Scientist: The target is an HNH nuclease domain-containing protein, possibly just one domain of it: MTVKIQRKIKWINDCNCEVDESLLTKASLWKSKKPMTSIKHIYKYGNYAAVTIDGVKTHVHRLLMEYEVLNDIPREFCIHHLDGNKMNDSIDNLAIMVAGAHNSHHMKGHVVTDKQAEMTVKANRQRKGIKIRRTVKIPLDELKKFLKDGKSINWISHHYECDWGTIKRRIIENPELLGEE

The starting minibinder is: QLSFEQFISNDGGPSAKYYEELLRELRRVLAAMERAGASERNLRWARLSIEVVERRLARAREAEAEEAEENQ

Predicted starting complex, target first:
Amino acid sequence: MTVKIQRKIKWINDCNCEVDESLLTKASLWKSKKPMTSIKHIYKYGNYAAVTIDGVKTHVHRLLMEYEVLNDIPREFCIHHLDGNKMNDSIDNLAIMVAGAHNSHHMKGHVVTDKQAEMTVKANRQRKGIKIRRTVKIPLDELKKFLKDGKSINWISHHYECDWGTIKRRIIENPELLGEE
Amino acid sequence: QLSFEQFISNDGGPSAKYYEELLRELRRVLAAMERAGASERNLRWARLSIEVVERRLARAREAEAEEAEENQ
């Protein structure tokens, strides 16, 4: 009944990609809604490194960036490998960019970028149900008390009126909350 | 303009100069989105992409400053 998080995954790197395995573990634990195995593979899927999370093939670069921003990245934005090496998933090599802007060697400085931004605006005007969530302060001492009292992540997320994933990341990043000191 | 040739190698990742040029481009895109009346959701995401690169730049500058100090 007490919240418990598996913190170690042994990664077998079958595709020789560059990645911070500690970060990959945290992002994978954050994303997964099911218990994770203690040994997992990093493999090539298309032109990119991938892992399997809850039975779904997931590109490493997307998983890492979604963990950093705590949200699904919209289709109008893409993740770009800054050095052009699609197997270099070092977090410093990844950036979120407006789609089309990252294909910059075919675009002459300029007015074209403004038009791409305008096209992005038009594509998004028809979306609905999107909530803008306010910044939530979560005192770690208070969170620790709720966890010690046996409150679930779901209960805590409702208490702070925030996303379940926000609470989960705080627990993943702060092991002392579960008494691991 | 952004250029992949600005990466001399990927041993230490992109240079601070590369990130500075990327930030200029991302800020120009944000301004264009503002003029076009982009939704607050998309403006927030454009600002977030800038913040990510700002964090990358700060780390690159720190690493380059440490490297320069070691070579004294």

Colleague: Every structure and outcome here comes from computational prediction rather than measurement.

Scientist: Suppose the binder gets N10Q, L48I and R55W. Loop residue N10 has no steady contact, while in helix 2, L48 rests against target V69 and R55 forms a salt bridge with target E68. Is that an upgrade?

Colleague: No, a predicted downgrade, so the starting design remains our template. The variant can't be placed confidently on the target. Tryptophan cannot replace arginine's charge pairing, which may matter, but any of the three mutations could contribute.

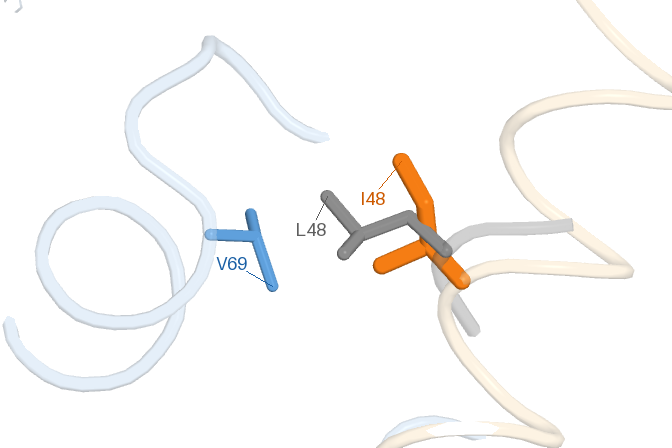
Binder L48I beside target V69, with the old side chain gray, the new one orange and target residues blue. Only one of the repeated predictions is pictured each time, with dashes for its possible hydrogen bonds; some don't hold up in repeat predictions, and the text doesn't count them.

Scientist: How would you describe the impact of N10E, A36S and R56K? N10 is free of steady contacts. A36, in helix 1, touches target E118, and its backbone hydrogen-bonds to target R125. R56, in helix 2, pairs with target E68, lies against I91 and D92, and hydrogen-bonds to the I91 and L94 backbones.

Colleague: Negative, the prediction says, with no reliable pose. Lysine keeps the charge but probably can't reproduce the several hydrogen bonds of arginine's branched tip, though that mutation isn't isolated.

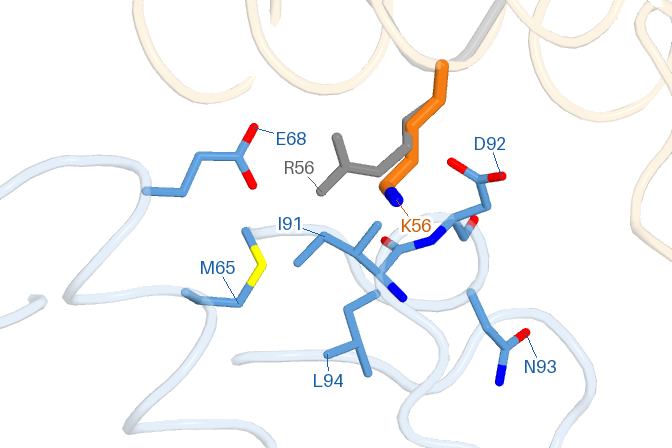
Binder R56K, overlaid on the template's pose, near target E68, I91, D92 and L94.

Scientist: With G13K and V52I, would binding suffer? Loop residue G13 has no steady partner, and V52 in helix 2 only grazes target M65, E68 and V69.

Colleague: No, predicted binding actually improves, and this becomes the template. K13 brushes target D92, and I52 settles against target M65. The extra carbon plausibly fills a hydrophobic gap, although lysine near an acid could also help.

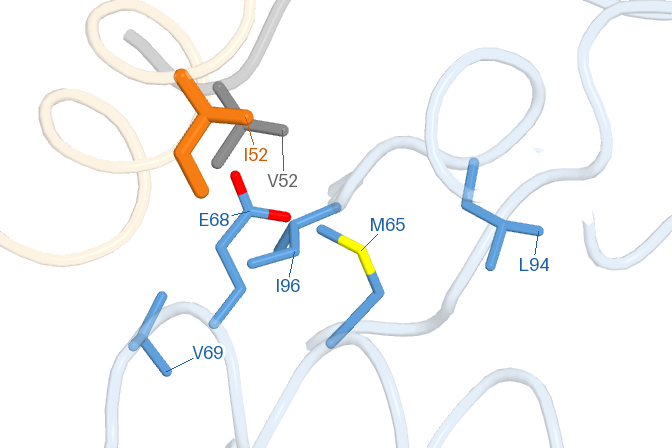
Binder V52I among target M65, E68, V69, L94 and I96.

Scientist: Should E40A be avoided? E40 sits in helix 2 without a steady target contact.

Colleague: Not necessarily; it's predicted to be neutral, and the template stays. A40 finds no partner either. The pose shifts, so binder I8 gains target D83 while binder A38 loses target V121, perhaps an even trade.

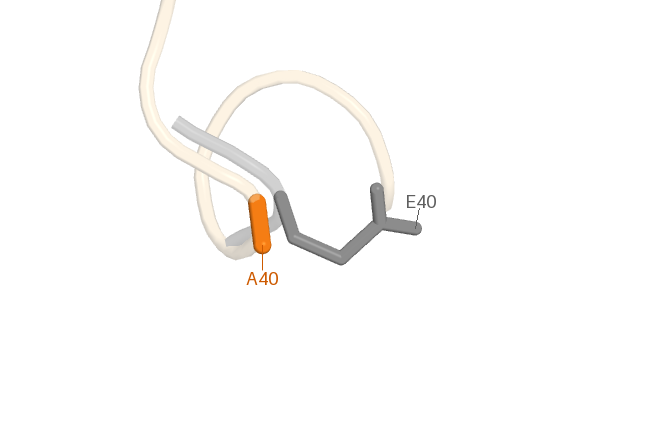
Binder E40A, with the template overlaid on the new pose and no target residue close enough to draw.

Scientist: I'm deciding whether to order the K13N, P14G and A46Q variant. In the loop, K13 skims target D92 and P14 leans on it, while A46 in helix 2 just reaches target F77. Does it bind better or worse than the template?

Colleague: Far worse by prediction, with no dependable placement. Glycine may loosen a loop that proline stiffens, and glutamine may crowd target F77, but their effects can't be separated.

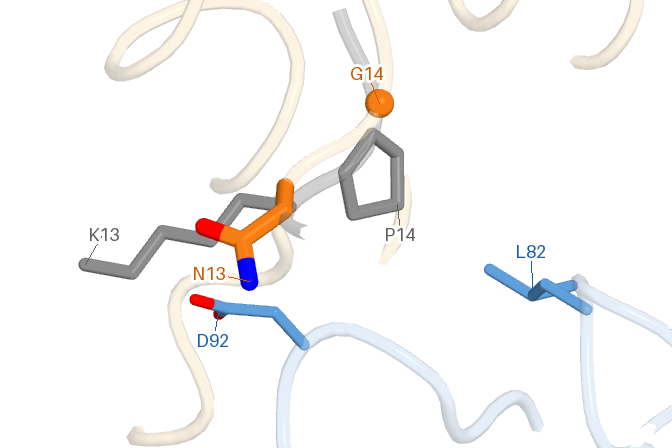
Binder P14G and K13N, overlaid on the template's pose, near target L82 and D92.

Scientist: Would swapping in V29M and G37V be an upgrade? V29 in helix 1 lightly touches target V98, A101 and A117, and loop residue G37 grazes target V121 and R125.

Colleague: No, a computed downgrade. M29 nestles against target V98 and A101, while V37 has no steady contact. In the shifted pose, binder S49 gains a hydrogen bond to the target's I96 backbone, but A36 loses its bond to target R125 and A38 leaves target V121. The turn between the helices may need glycine's flexibility.

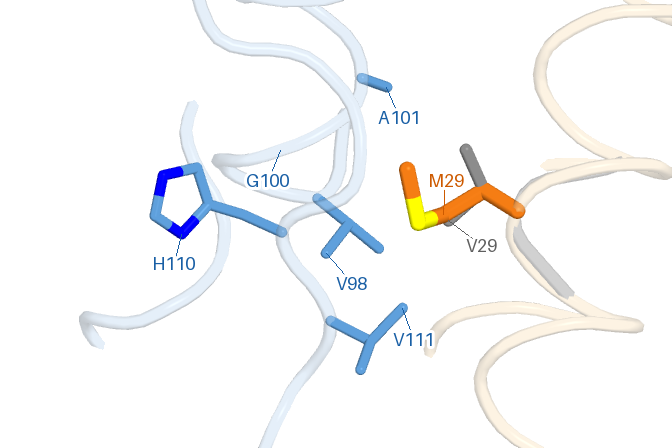
Binder V29M near target V98 and A101, with the template overlaid on the new pose.

Scientist: What is the impact of Y18Q, E25R and R56Q? In helix 1, Y18 lies against target L82 and hydrogen-bonds to its backbone, while E25 has no steady partner. R56 holds target E68, I91, D92 and L94.

Colleague: Most likely strongly negative, and no convincing pose is predicted. Glutamine offers neither tyrosine's ring nor arginine's charge, so two anchors may fail together. The charge reversal at 25 could contribute too.

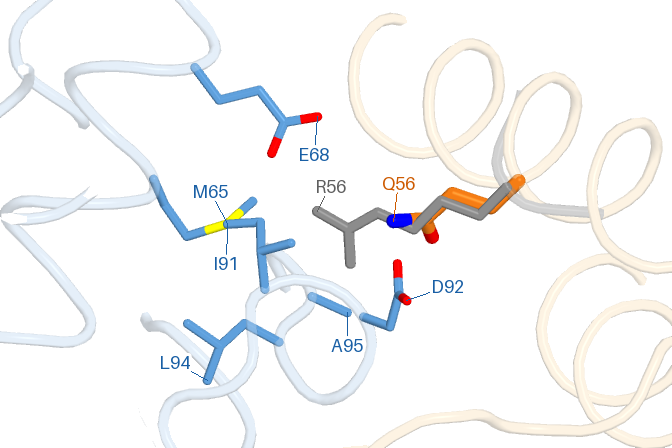
Binder R56Q, overlaid on the template's pose, near target E68, I91, D92 and L94.

Scientist: If A60R is made, does binding suffer? A60, in helix 2, makes no lasting target contact.

Colleague: No, binding is expected to improve, and the mutation joins the template. R60 has no steady contact either, but the pose shifts: binder N42 meets target E76 and I52 meets target V69, while A38 loses target V121. Longer-range attraction to the target's acids is possible, but no direct contact explains the gain.

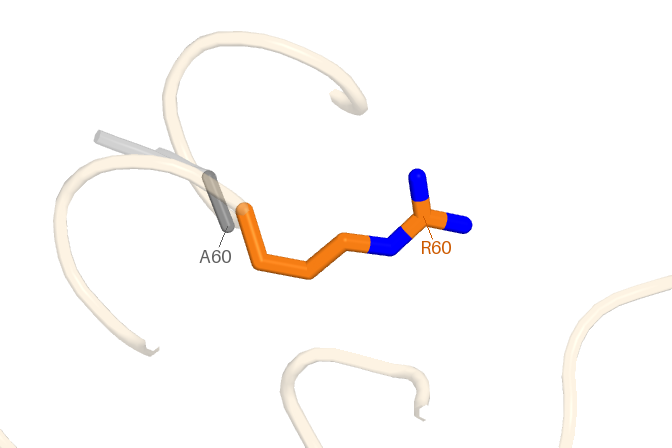
Binder A60R, with no target residue close enough to draw.

Scientist: Is S9A one to avoid? S9 is a loop residue with no steady hold on the target.

Colleague: Yes, predicted binding drops. A9 also lacks a partner, and binder I52 loses target V69. Serine might support the loop's shape, but the local contacts don't explain it.

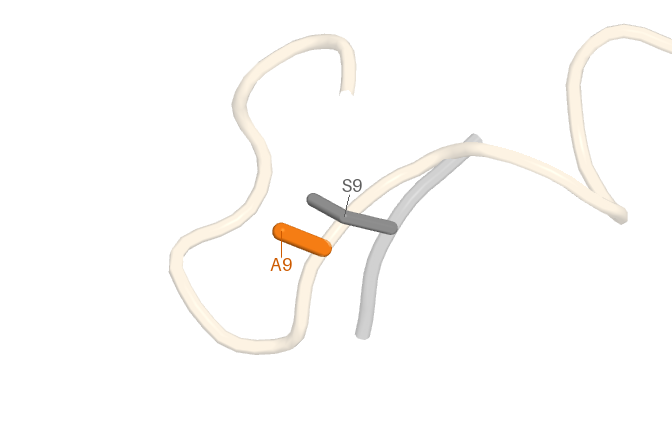
Binder S9A, with no target residue within drawing range.

Scientist: Say I order S3W, R35N and W45E together. Loop residue S3 has no steady contact, and R35 in helix 1 forms salt bridges with target D114 and E118. W45 in helix 2 spans target V69, N71, D72, I73, P74 and F77. Is binding better or worse?

Colleague: Much worse in the prediction, which yields no trustworthy pose. Replacing a broad ring with an acid on a largely hydrophobic patch is a likely cause, as is losing the salt bridges.

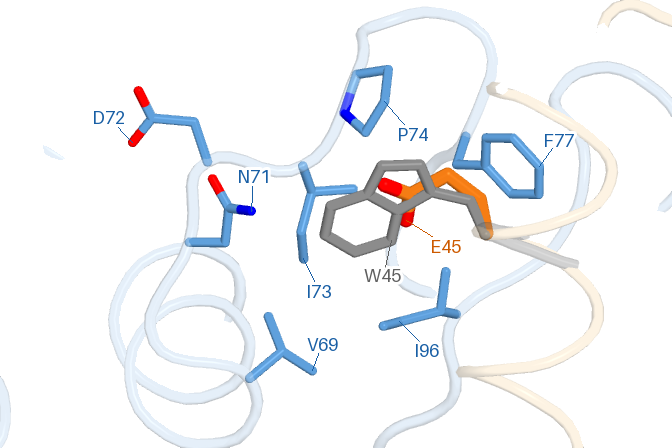
Binder W45E, overlaid on the template's pose, near target V69, I73, P74 and F77.

Scientist: Suppose someone swaps in L26R and S49Q. L26 in helix 1 brushes target I96 and M97, and S49 in helix 2 sits against target I96. Would that be an upgrade?

Colleague: No, a large predicted downgrade, and the binder's placement is uncertain. Both mutations bring longer, polar side chains to a hydrophobic strand, where there is probably little room and little water for a charge.

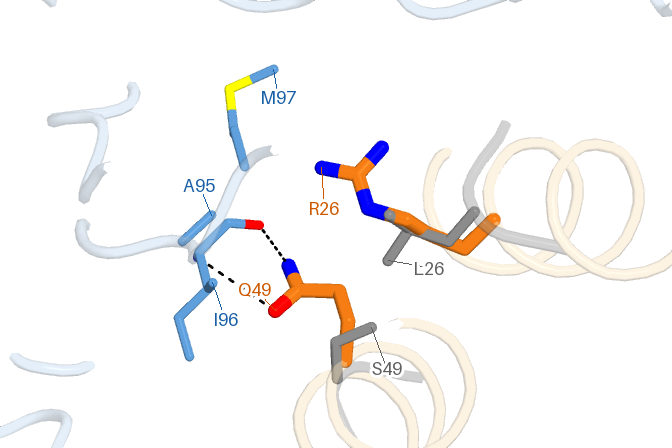
Binder L26R and S49Q beside target A95, I96 and M97.

Scientist: How would you describe W45Y alone? The tryptophan covers target V69, N71 through P74, and F77.

Colleague: Strongly negative, as modelled. Y45 keeps target I73, P74 and F77 and hydrogen-bonds to the D72 backbone, but gives up V69 and N71. As the pose shifts, binder R44 reaches target I132 and S49 bonds to the target's I96 backbone, while I52 loses target V69. The new hydrogen bonds apparently can't make up for tryptophan's wider surface.

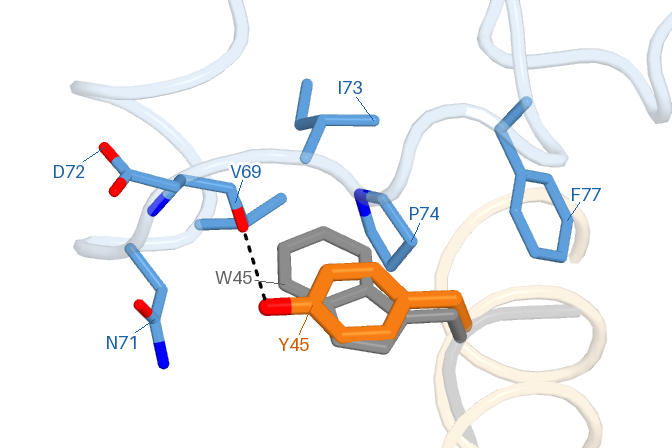
Binder W45Y near target V69, D72, P74 and F77, with the template overlaid on the new pose.

Scientist: Would binding suffer with S3P, E40A and L48K? S3 and E40 have no steady partners, and L48 rests on target V69.

Colleague: No, computed binding improves, and all three enter the template. K48 still lies against target V69, presumably through its carbon chain, while P3 and A40 make no steady contact. The pose shifts, bringing binder L2 onto target H80 and H105 and P14 onto target L82, as N42 leaves target E76. E40A alone is neutral on an earlier template, so proline shaping the N-terminus or lysine complementing nearby acids seems likelier, but neither is isolated.

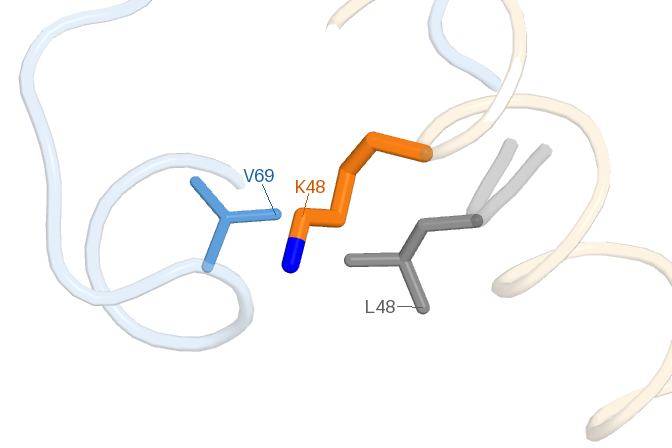
Binder L48K beside target V69.

Scientist: Should the combination of L2P, E25M and W45Y be avoided? L2, in the opening loop, touches target H80 and H105. E25 now lies against target H105 and V111 and hydrogen-bonds to the V112 backbone. W45 covers its usual patch from target V69 to F77.

Colleague: Yes, predicted binding falls sharply, without a reliable pose. W45Y could be enough, given its effect alone, though the other two may also weaken the hold around target H105.

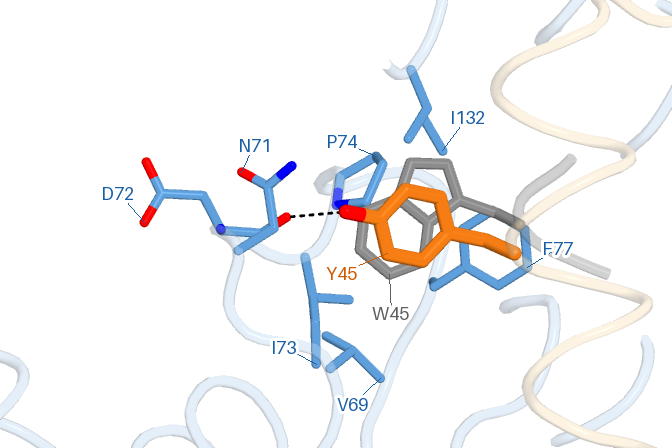
Binder W45Y near target V69, I73, P74, F77 and I132.

Scientist: I'm weighing an order for E25A with N42I. E25 engages target H105, V111 and V112, and N42 in helix 2 leans on target F77. Better or worse than the template?

Colleague: Far worse, by prediction. I42 touches target E76 and F77, and binder V29 gains target A117, but A25 has no steady contact and L2 loses target H105. Alanine is probably too short to replace glutamate and lacks its hydrogen-bonding tip, though N42I may share the blame.

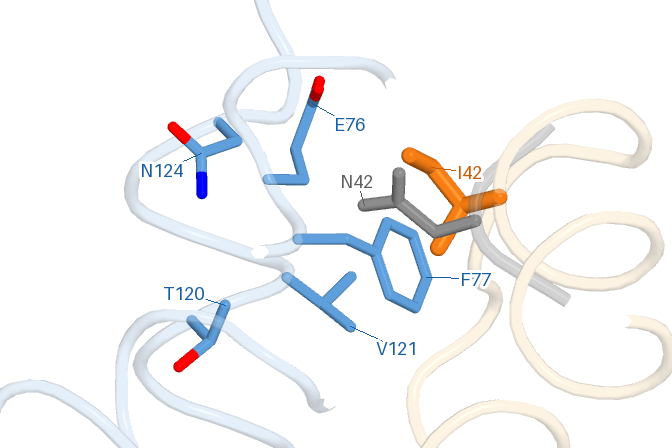
Binder N42I near target E76, F77, V121 and N124.

Scientist: Would Y18F and R41S make an upgrade? Y18 both touches target L82 and bonds to its backbone. R41, in helix 2, rests on target P74 and pairs with E76, but sits near the target's positive R127.

Colleague: No, a steep predicted downgrade with no clear placement. Phenylalanine lacks the hydrogen-bonding hydroxyl, and serine can't form the salt bridge. Either loss might outweigh any relief from charge repulsion.

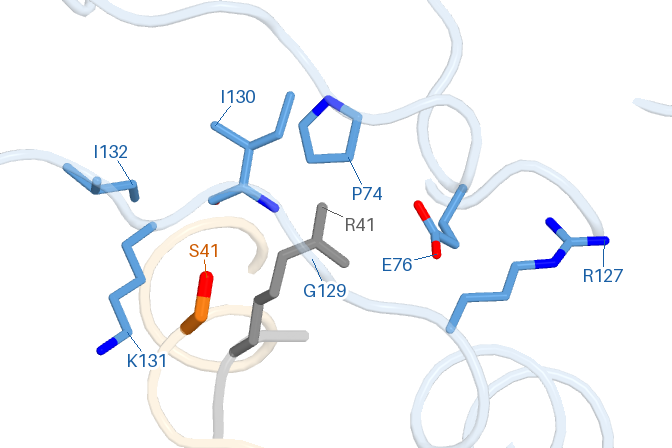
Binder R41S near target P74, E76 and R127.

Scientist: What impact does N42G have? The asparagine sits against target F77.

Colleague: A large negative one, the prediction suggests. G42 hardly reaches that ring, and binder L2, E25 and L26 lose target H80, H105 and M97, respectively. Glycine removes side-chain packing and may destabilize the start of helix 2, which could explain such distant losses.

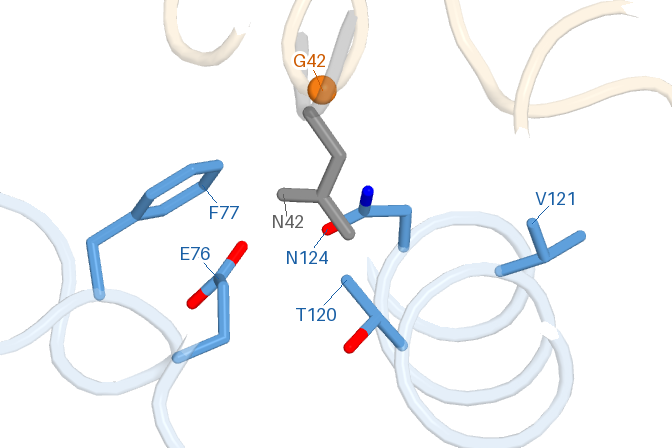
Binder N42G near target E76, F77, V121 and N124.

Scientist: If V29L and A38Q are made, does binding suffer? V29 touches target V98, and A38, in the connecting loop, meets target V121 in this template.

Colleague: Yes, modelled binding suffers badly. L29 keeps target V98, but Q38 has no steady partner. The pose shifts, and binder L2, E25 and L26 lose target H105, V111 and M97, respectively. Extra bulk at either site may pry helix 1 away.

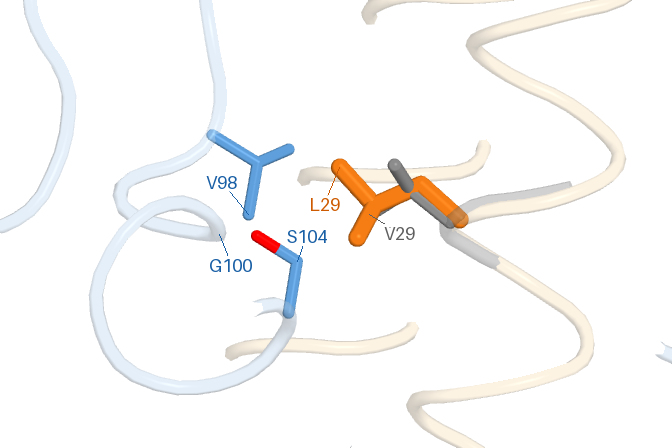
Binder V29L near target V98, G100 and S104, with the template overlaid on the new pose.

Scientist: Which design comes out best overall?

Colleague: The template carrying S3P, G13K, E40A, L48K, V52I and A60R. It has a confidently modelled interface and is predicted to bind far better than the start: QLPFEQFISNDGKPSAKYYEELLRELRRVLAAMERAGASARNLRWARKSIEIVERRLARRREAEAEEAEENQ

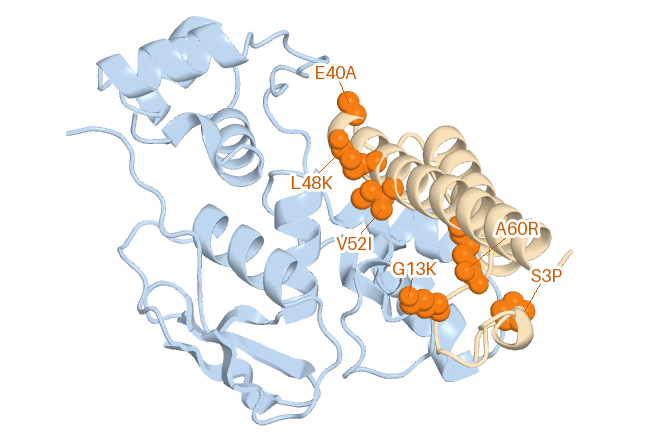
The whole final complex, with the target pale blue, the binder pale orange and side chains that differ from the start as orange spheres.

Scientist: So what does this target want from a binder?

Colleague: The predictions most clearly favor tryptophan at binder position 45, covering the target's V69 to F77 patch, and asparagine over glycine at 42. Serine also beats alanine at 9, and arginine beats alanine at 60, though neither has a steady contact.

The remaining evidence comes from combined mutations. In helix 2, it favors R41 pairing with target E76, R55 and R56 with target E68, lysine at 48, a small S49 against target I96, and a hydrophobic I52 against target M65. Elsewhere it favors L2 on target H80 and H105, P14 and Y18 on target L82, E25 bonding to the target's V112 backbone, and R35 pairing with target D114.

The predictions discourage shrinking W45, even to tyrosine, removing the paired arginines, putting long polar side chains at 26 and 49, or adding bulk at 29 and the turn at 37 and 38.